Shaping a nanobody against a Double Cache domain protein

A leucine projects from a helix of this target, a Double Cache domain-containing protein from a Desulfobacteraceae bacterium, and the starting nanobody gathered loop and framework side chains around it. Every structure and outcome here was predicted by computer, and none was tested at the bench.

Target: MFVYNCNKEVMAAHINSKLVGMKLSEFIDKTGRYLSYDLCVEALKPKGGWAEYWWSKAGGTTPERKISYILKVQGQPYEVSAGIYNPSMTLKQLNDMLK

Starting nanobody: QVQLQESGGGLVQAGGSLRLSCAASGGNYRLLLAGWFRQAPGKEREFVAASFRSIDRTYYADSVRGRFTISRDNAKNTVYLEMNSLKPEDTAVYYCAAIVSGADDDDDPGGYKFWGQGTQVTVSS

Computed backbone of the complex, before any changes:
């Protein structure tokens, strides 16, 4: 799980404390995707949304496909996200479940 | 209660242009992260464009990149969608969505997320 402040463009909380306080512009995956801005756009949707990106597991160096759900916390300056490594579920399948 | 209000929709011929506007009603509210979505009849609501208040970074759906431009007037707390080279497939109800913050909040404001009621854009061939 991790927490953004999308308005201030910072990682607000993460299990890896070295990421806390980093600017969201520093989070670029191996394909050149600005994954944190993608997630902030999904947080704008009424029920949040799912994004995909490439990221390394804790203790690993090889990026794998990660899918993360993000939701705006109403009344707080935060968006909360959690993800899993999954090679096969499509964003369409995941976002269709939010309807 | 706060409402986002879209304006600028209408009927236009293919190849034409429209400019949509979105602002919060009911107070002096800032639009933080704001975006445009659209829904054609019988289709799902789809992302069109988004803009952050604090950075010069914009996002566009592939179907509109190069034709549409999202912009802001932060003094008026208004977000715009300039739509150029319009096509019949752009026909839809266009919705504004935003994280909205009160002007008098001295702490991280927390922001509220709202959707507008939509404005119809119809592009005739």
């Amino acid at each position: 799980m991790f927490v953004y402040n999308c308005n201030k463009e910072v990682m607000a909380a993460h299990i890896n404390s070295k990421l806390v306080g980093m600017k969201l512009s520093e989070f670029i995956d191996k394909t050149g995707r600005y994954l944190s801005y993608d997630l902030c756009v999904e947080a704008l949707k009424p029920k949040g949304g799912w994004a995909e990106y490439w990221w390394s597991k804790a203790g690993g160096t090889t990026p794998e496909r990660k899918i993360s759900y993000i939701l705006k916390v109403q009344g707080q300056p935060y968006e909360v996200s959690a993800g899993i490594y999954n090679p096969s579920m499509t964003l369409k399948q995941l976002n269709d479940m939010l309807k | 209660q706060v409402q986002l209000q879209e304006s600028g929709g209408g009927l236009v011929q293919a190849g034409g242009s429209l400019r949509l506007s979105c602002a919060a009603s009911g107070g002096n509210y800032r639009l933080l992260l704001a975006g445009w979505f659209r829904q054609a009849p019988g289709k799902e609501r789809e992302f069109v464009a988004a803009s952050f208040r604090s950075i010069d970074r914009t996002y566009y759906a592939d179907s509109v990149r190069g034709r549409f431009t999202i912009s802001r007037d932060n003094a008026k707390n208004t977000v715009y969608l300039e739509m150029n080279s319009l096509k019949p497939e752009d026909t839809a109800v266009y919705y504004c969505a935003a994280i909205v913050s009160g002007a008098d909040d001295d702490d991280d404001p927390g922001g509220y997320k709202f959707w507008g009621q939509g404005t119809q854009v119809t592009v005739s061939s």

Residues are numbered sequentially, not by an antibody scheme. That leucine, the target's L44, formed a nonpolar patch with Y37, C40 and V41. The nanobody's CDR2 reached the target's E9 on one side of it, and CDR3 met K72 and the G75–P77 loop on the other. Each mutant was built on the running best and compared with it.

Mutant 1. A98V and G111A, both in CDR3, made for a worse predicted binder. Residue 98 only grazed the target's L44, before and after. A111 kept the backbone hydrogen bond to target G75 and added others to K72 and Q76, while the binder's A50 left target V41. Extra hydrogen bonds were no guarantee of a better design.

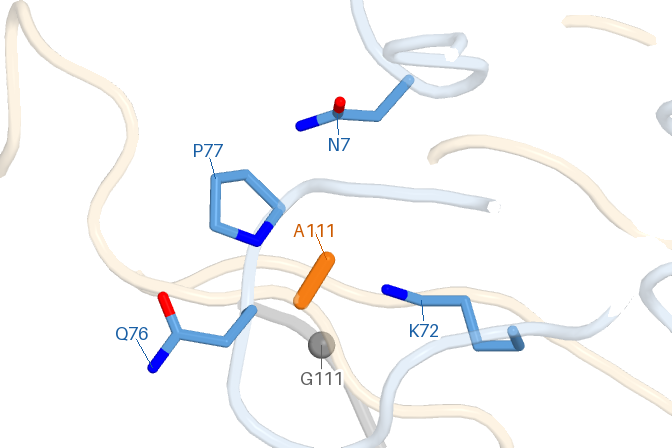
G111A beside target N7, K72, Q76 and P77, with the old side chain gray, the new one orange and target residues blue. These views use one predicted model apiece and draw its polar contacts as dashes; the text counts only contacts that most of the models share.

Mutant 2. With D56G in CDR2 and K113E in CDR3, the prediction fell far below the running best. D56 had no steady contact, but K113 had rested on target L44 and hydrogen-bonded to the backbone of A43, K45 and Q74. Glutamate cannot donate to backbone carbonyls as lysine does, a possible cause, though the mutant could not be placed reliably.

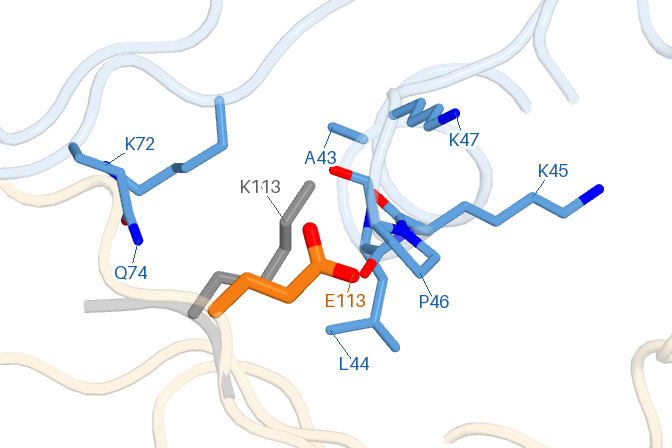
K113E, laid onto the earlier design's pose, near target A43, L44, K45 and Q74.

Mutant 3. L32R in CDR1 and Y59S in CDR2 had essentially no predicted effect. R32 lay against target N7, as the leucine had. S59 gave up the tyrosine's packing on target Y37 and V41, and the binder's E44 left target K99. New contacts from the binder's F52 to E9 and I99 to L44 may have compensated. The starting design stayed on.

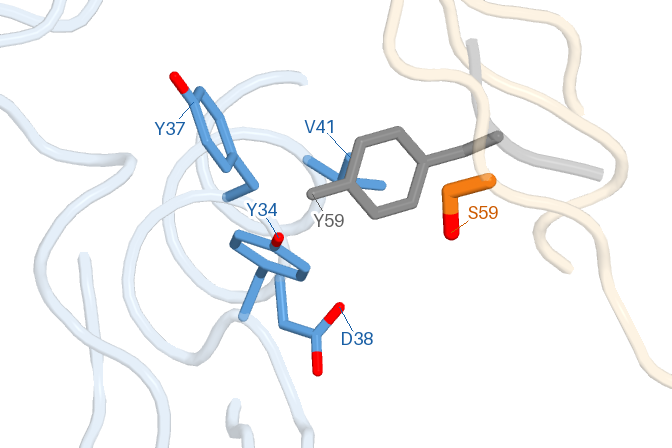
Y59S near target Y34, Y37, D38 and V41.

Mutant 4. L32I in CDR1 and S101K in CDR3 gave a better predicted binder. I32 still leaned on target N7, and K101 brushed it where serine had made no steady contact. The binder's I99 also reached N7 and its F37 reached P46, while K113 lost its bond to target Q74. A closer fit around N7 may have helped. Both swaps were carried forward.

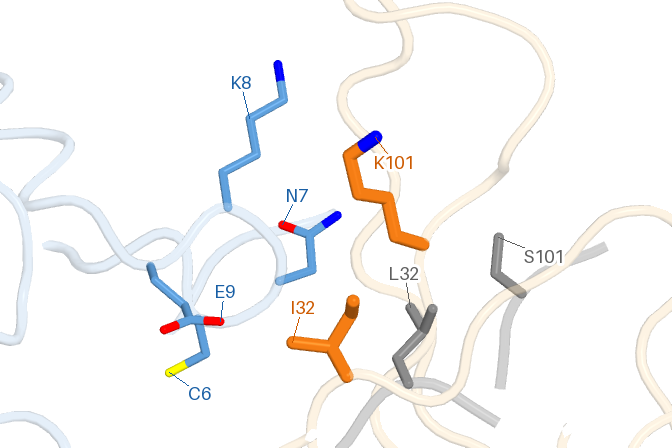
L32I and S101K near target C6, N7, K8 and E9.

Mutant 5. L33W and K113Y were a steep predicted regression. In CDR1, L33 had nestled against target C40, V41 and L44, while K113 had lain along L44 and K72 and bonded to the K45 backbone. No trustworthy complex emerged. Two large rings may have been more than the space around L44 could hold.

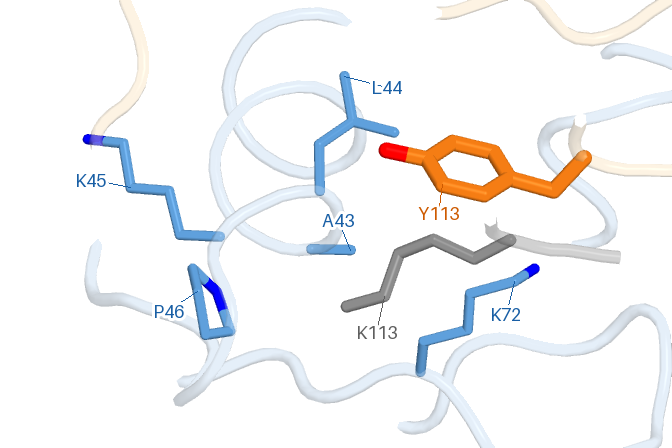
K113Y near target A43, L44, K45 and K72.

Mutant 6. D107P and G110W, both in CDR3, were predicted to be unfavorable. Residue 107 had no steady contact in either form. G110 had skimmed target N7 and P77, and W110 settled on P77. Tryptophan and proline often pack well, so the contacts do not explain the loss. Either swap could have constrained the loop.

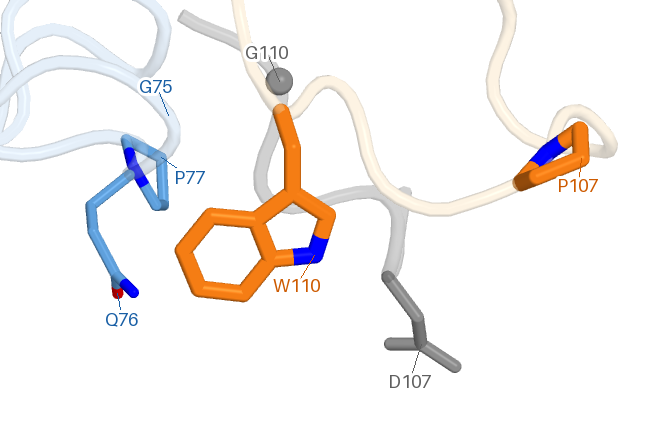
G110W and D107P near target G75, Q76 and P77, with the old binder laid onto the new pose.

Mutant 7. R57T and G111Y made for a far worse predicted binder, with no dependable position on the target. In CDR2, R57 had lain on target Y34, while G111 had hydrogen-bonded to K72 through its backbone. Threonine lacks arginine's reach, and tyrosine lacks glycine's backbone freedom, so either could have been responsible.

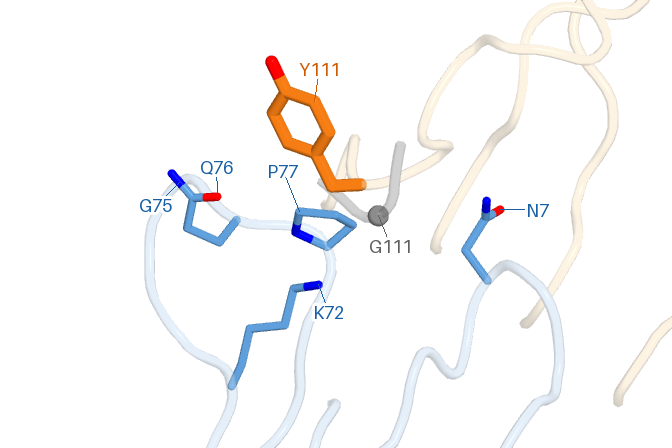
G111Y near target N7, K72, G75 and P77.

Mutant 8. D106R and Y112W, in CDR3, were computed to fall well short of the running best. Residue 106 stayed clear of the target. Y112 had only grazed target K72, whereas W112 lay on L44. That move may reflect a rearranged loop or a shifted binder, but the new contact alone does not account for the drop.

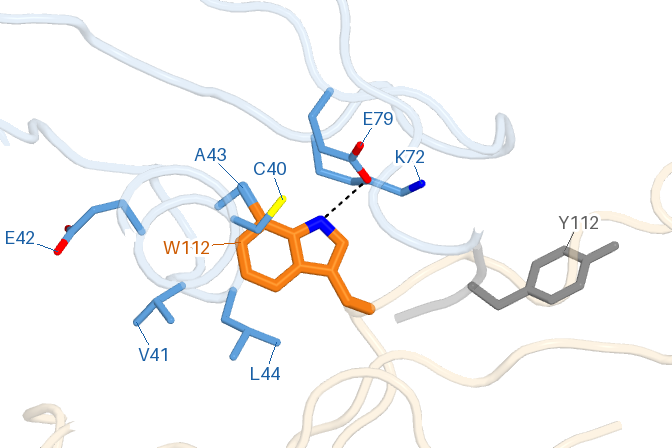
Y112W near target V41, A43, L44 and K72, with the old binder laid onto the new pose.

Mutant 9. S54R and K113L were favorable in the prediction. In CDR2, S54 had hydrogen-bonded to target E9. R54 packed against that glutamate, formed a salt bridge with it and bonded to the N7 backbone. L113 gave up the lysine's bond to target K45 but stayed on K72, removing a positive charge from beside another. Both swaps plausibly improved the charge match. The binder's R57 also gained target Y37 and its I99 gained K72, while its F37 left P46. This became the running best.

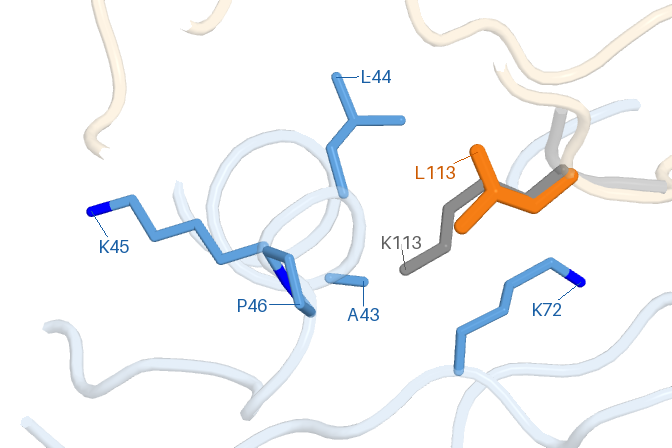
K113L near target A43, L44, K45 and K72.

Mutant 10. I55V in CDR2 and A103P in CDR3 made for a better predicted binder. V55 covered target Y37 as isoleucine had, and residue 103 had no steady contact either way. Proline may have steadied the loop, but the contacts offer no explanation. Both swaps were kept.

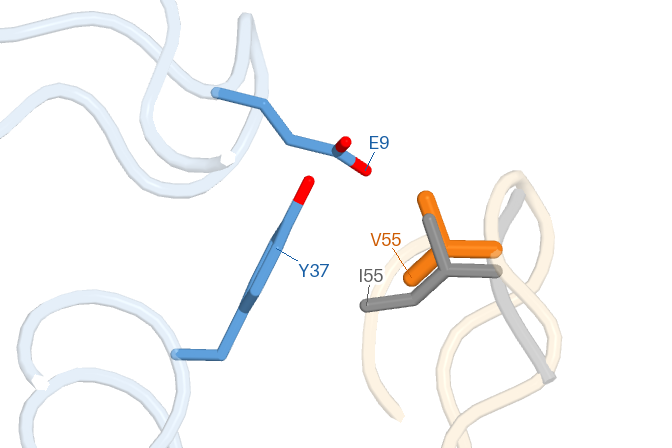
I55V near target E9 and Y37.

Mutant 11. F52L and L113I marked a large predicted step back. In CDR2, F52 had spanned target Y37, C40 and V41, but L52 reached only Y37. I113 touched target L44 and K72, as L113 did in the running best. The binder's V100 gained a backbone bond to N7, but R54, R57 and Y59 lost links to target N7, Y37 and D38 respectively. Losing the ring may have loosened CDR2 as a whole.

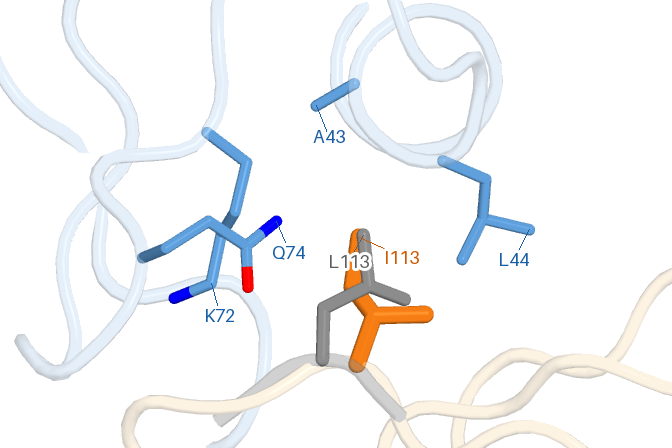
L113I near target A43, L44, K72 and Q74.

Mutant 12. F52S and I99R were predicted to be strongly unfavorable. S52 scarcely reached target Y37. In CDR3, I99 had rested on target N7, L44 and K72; R99 left K72 but added C6, a hydrogen bond to N7 and a salt bridge with E79. The binder's R54 and V55 picked up new packing, while R57 left target Y34 and Y37 and R54 lost its N7 bond. The new salt bridge apparently could not offset an uncovered helix.

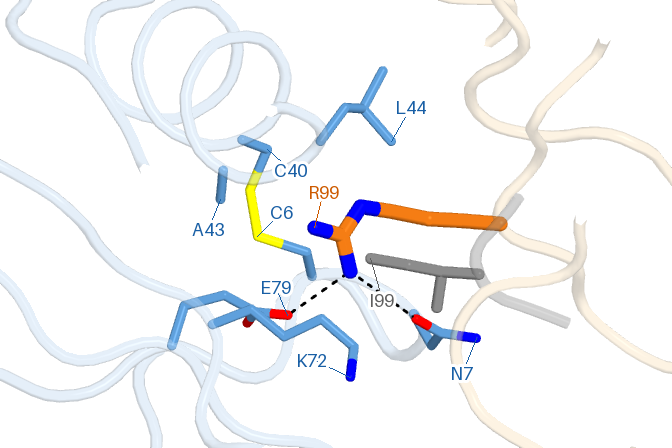
I99R near target C6, N7, L44, K72 and E79.

Mutant 13. I99F and G111Q gave a worse predicted binder. F99 kept target L44 and K72 and traded N7 for C6 and E79. Q111 leaned on target P77 but lost glycine's backbone bond to K72, and the binder's Y112 came off Q76. Added bulk may have displaced this stretch of CDR3.

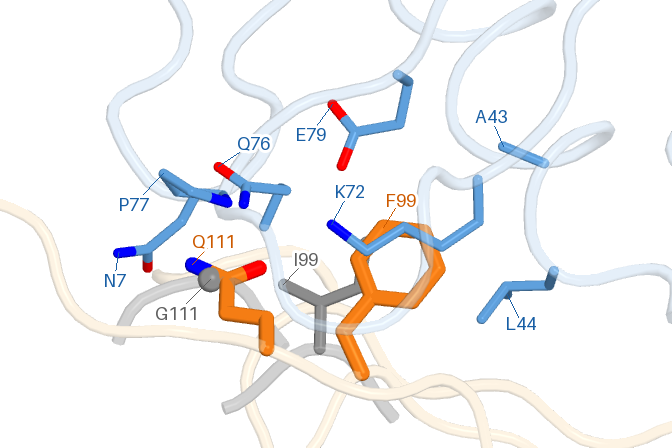
I99F and G111Q near target N7, L44, K72, P77 and E79.

Mutant 14. R54D and L113F were a major predicted regression. D54 replaced the salt bridge to target E9 with a close pair of negative charges and lost the bond to N7. F113 kept target L44 and K72, though the binder's I99 left K72. Repulsion is the likeliest reading, but the larger ring may have contributed.

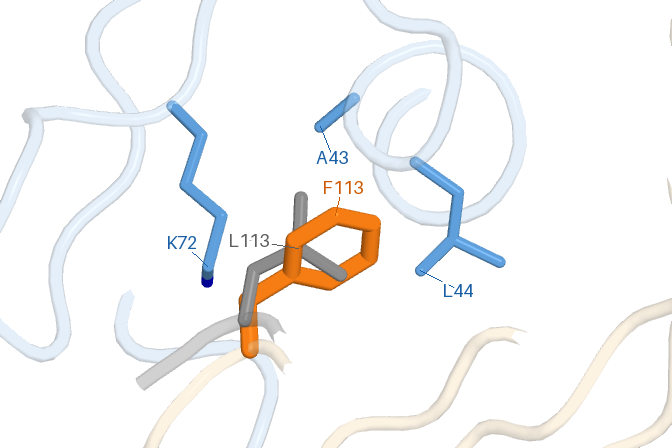
L113F near target A43, L44 and K72.

Mutant 15. F52W and Y59G were sharply unfavorable in the prediction. W52 held target Y37 and C40 but exchanged V41 for E9. Y59 had hydrogen-bonded to target D38 and packed on D38 and V41, all of which glycine lost. The binder's F47 also left target K45. Since serine at 59 had been tolerated in an earlier background, a poorly fitting tryptophan or glycine's flexibility may have mattered beyond the missing tyrosine.

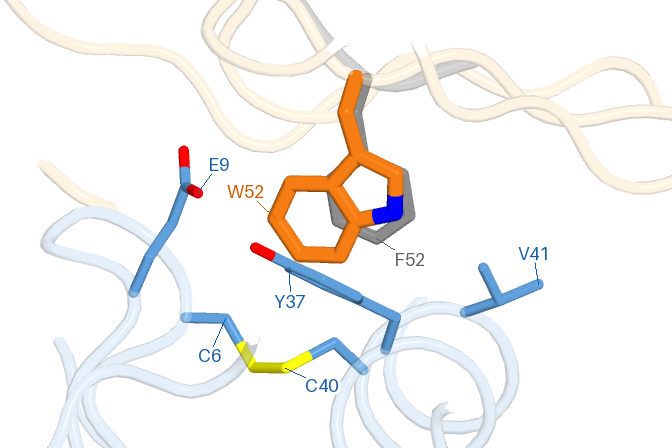
F52W near target E9, Y37, C40 and V41.

Mutant 16. L33I and D107R made for a worse predicted binder. Residue 107 again made no steady contact. I33 kept target L44 and found C6, but let go of C40 and V41, and the binder's F47 left K45. Isoleucine branches closer to the backbone than leucine and seemed to cover the helix less well.

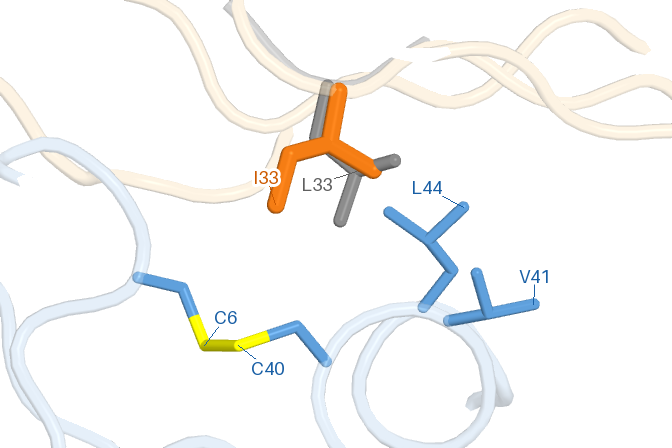
L33I near target C6, C40, V41 and L44.

Mutant 17. I32T and I99K landed far below the running best in the prediction, without a credible docked structure. I32 had packed on target N7, and I99 on N7, L44 and K72. Both swaps made nonpolar contacts more polar, and a lysine at 99 may also have been repelled by the target's K72.

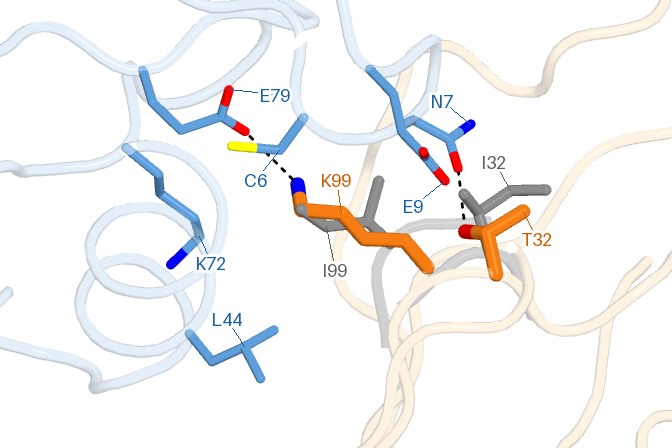
I99K and I32T near target N7, L44, K72 and E79.

The best design overall was mutant 10, carrying L32I, S54R, I55V, S101K, A103P and K113L. It was predicted to be far better than the start, with a confidently modelled interface.

Final nanobody: QVQLQESGGGLVQAGGSLRLSCAASGGNYRLILAGWFRQAPGKEREFVAASFRRVDRTYYADSVRGRFTISRDNAKNTVYLEMNSLKPEDTAVYYCAAIVKGPDDDDDPGGYLFWGQGTQVTVSS

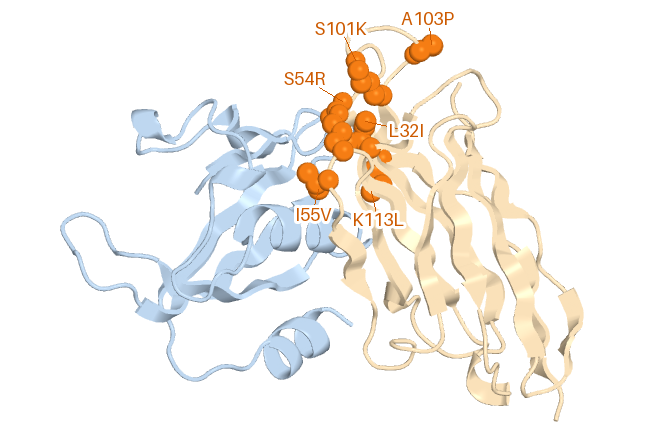
The final complex, with the target pale blue, the binder pale orange and the side chains that differ from the start as orange spheres.

Because swaps came in pairs, each position's preference is an inference. The predictions favor a closely fitted nonpolar cover for the target's Y37, C40, V41 and L44: leucine at binder position 33, phenylalanine at 52, and isoleucine at 99 with leucine at 113 between L44 and K72. Shape seemed to matter as much as greasiness, since even L33I and L113I appeared in poorer mutants. The framework's F37, F47 and W115 extended this cover toward target K45 and P46.

Around that core, the predictions favor arginine at binder position 54 facing target E9, isoleucine at 32 on N7 and valine at 55 on Y37. The binder's R57 and Y59 suited target D38, offering a salt bridge and hydrogen bonds, though Y59 was dispensable early on. Glycine was preferred at binder position 111, where its backbone met target K72. The things to avoid are a negative charge facing E9, a charged residue at 99, a smaller or larger residue at 52, and extra bulk at 33, 99 or 110–113.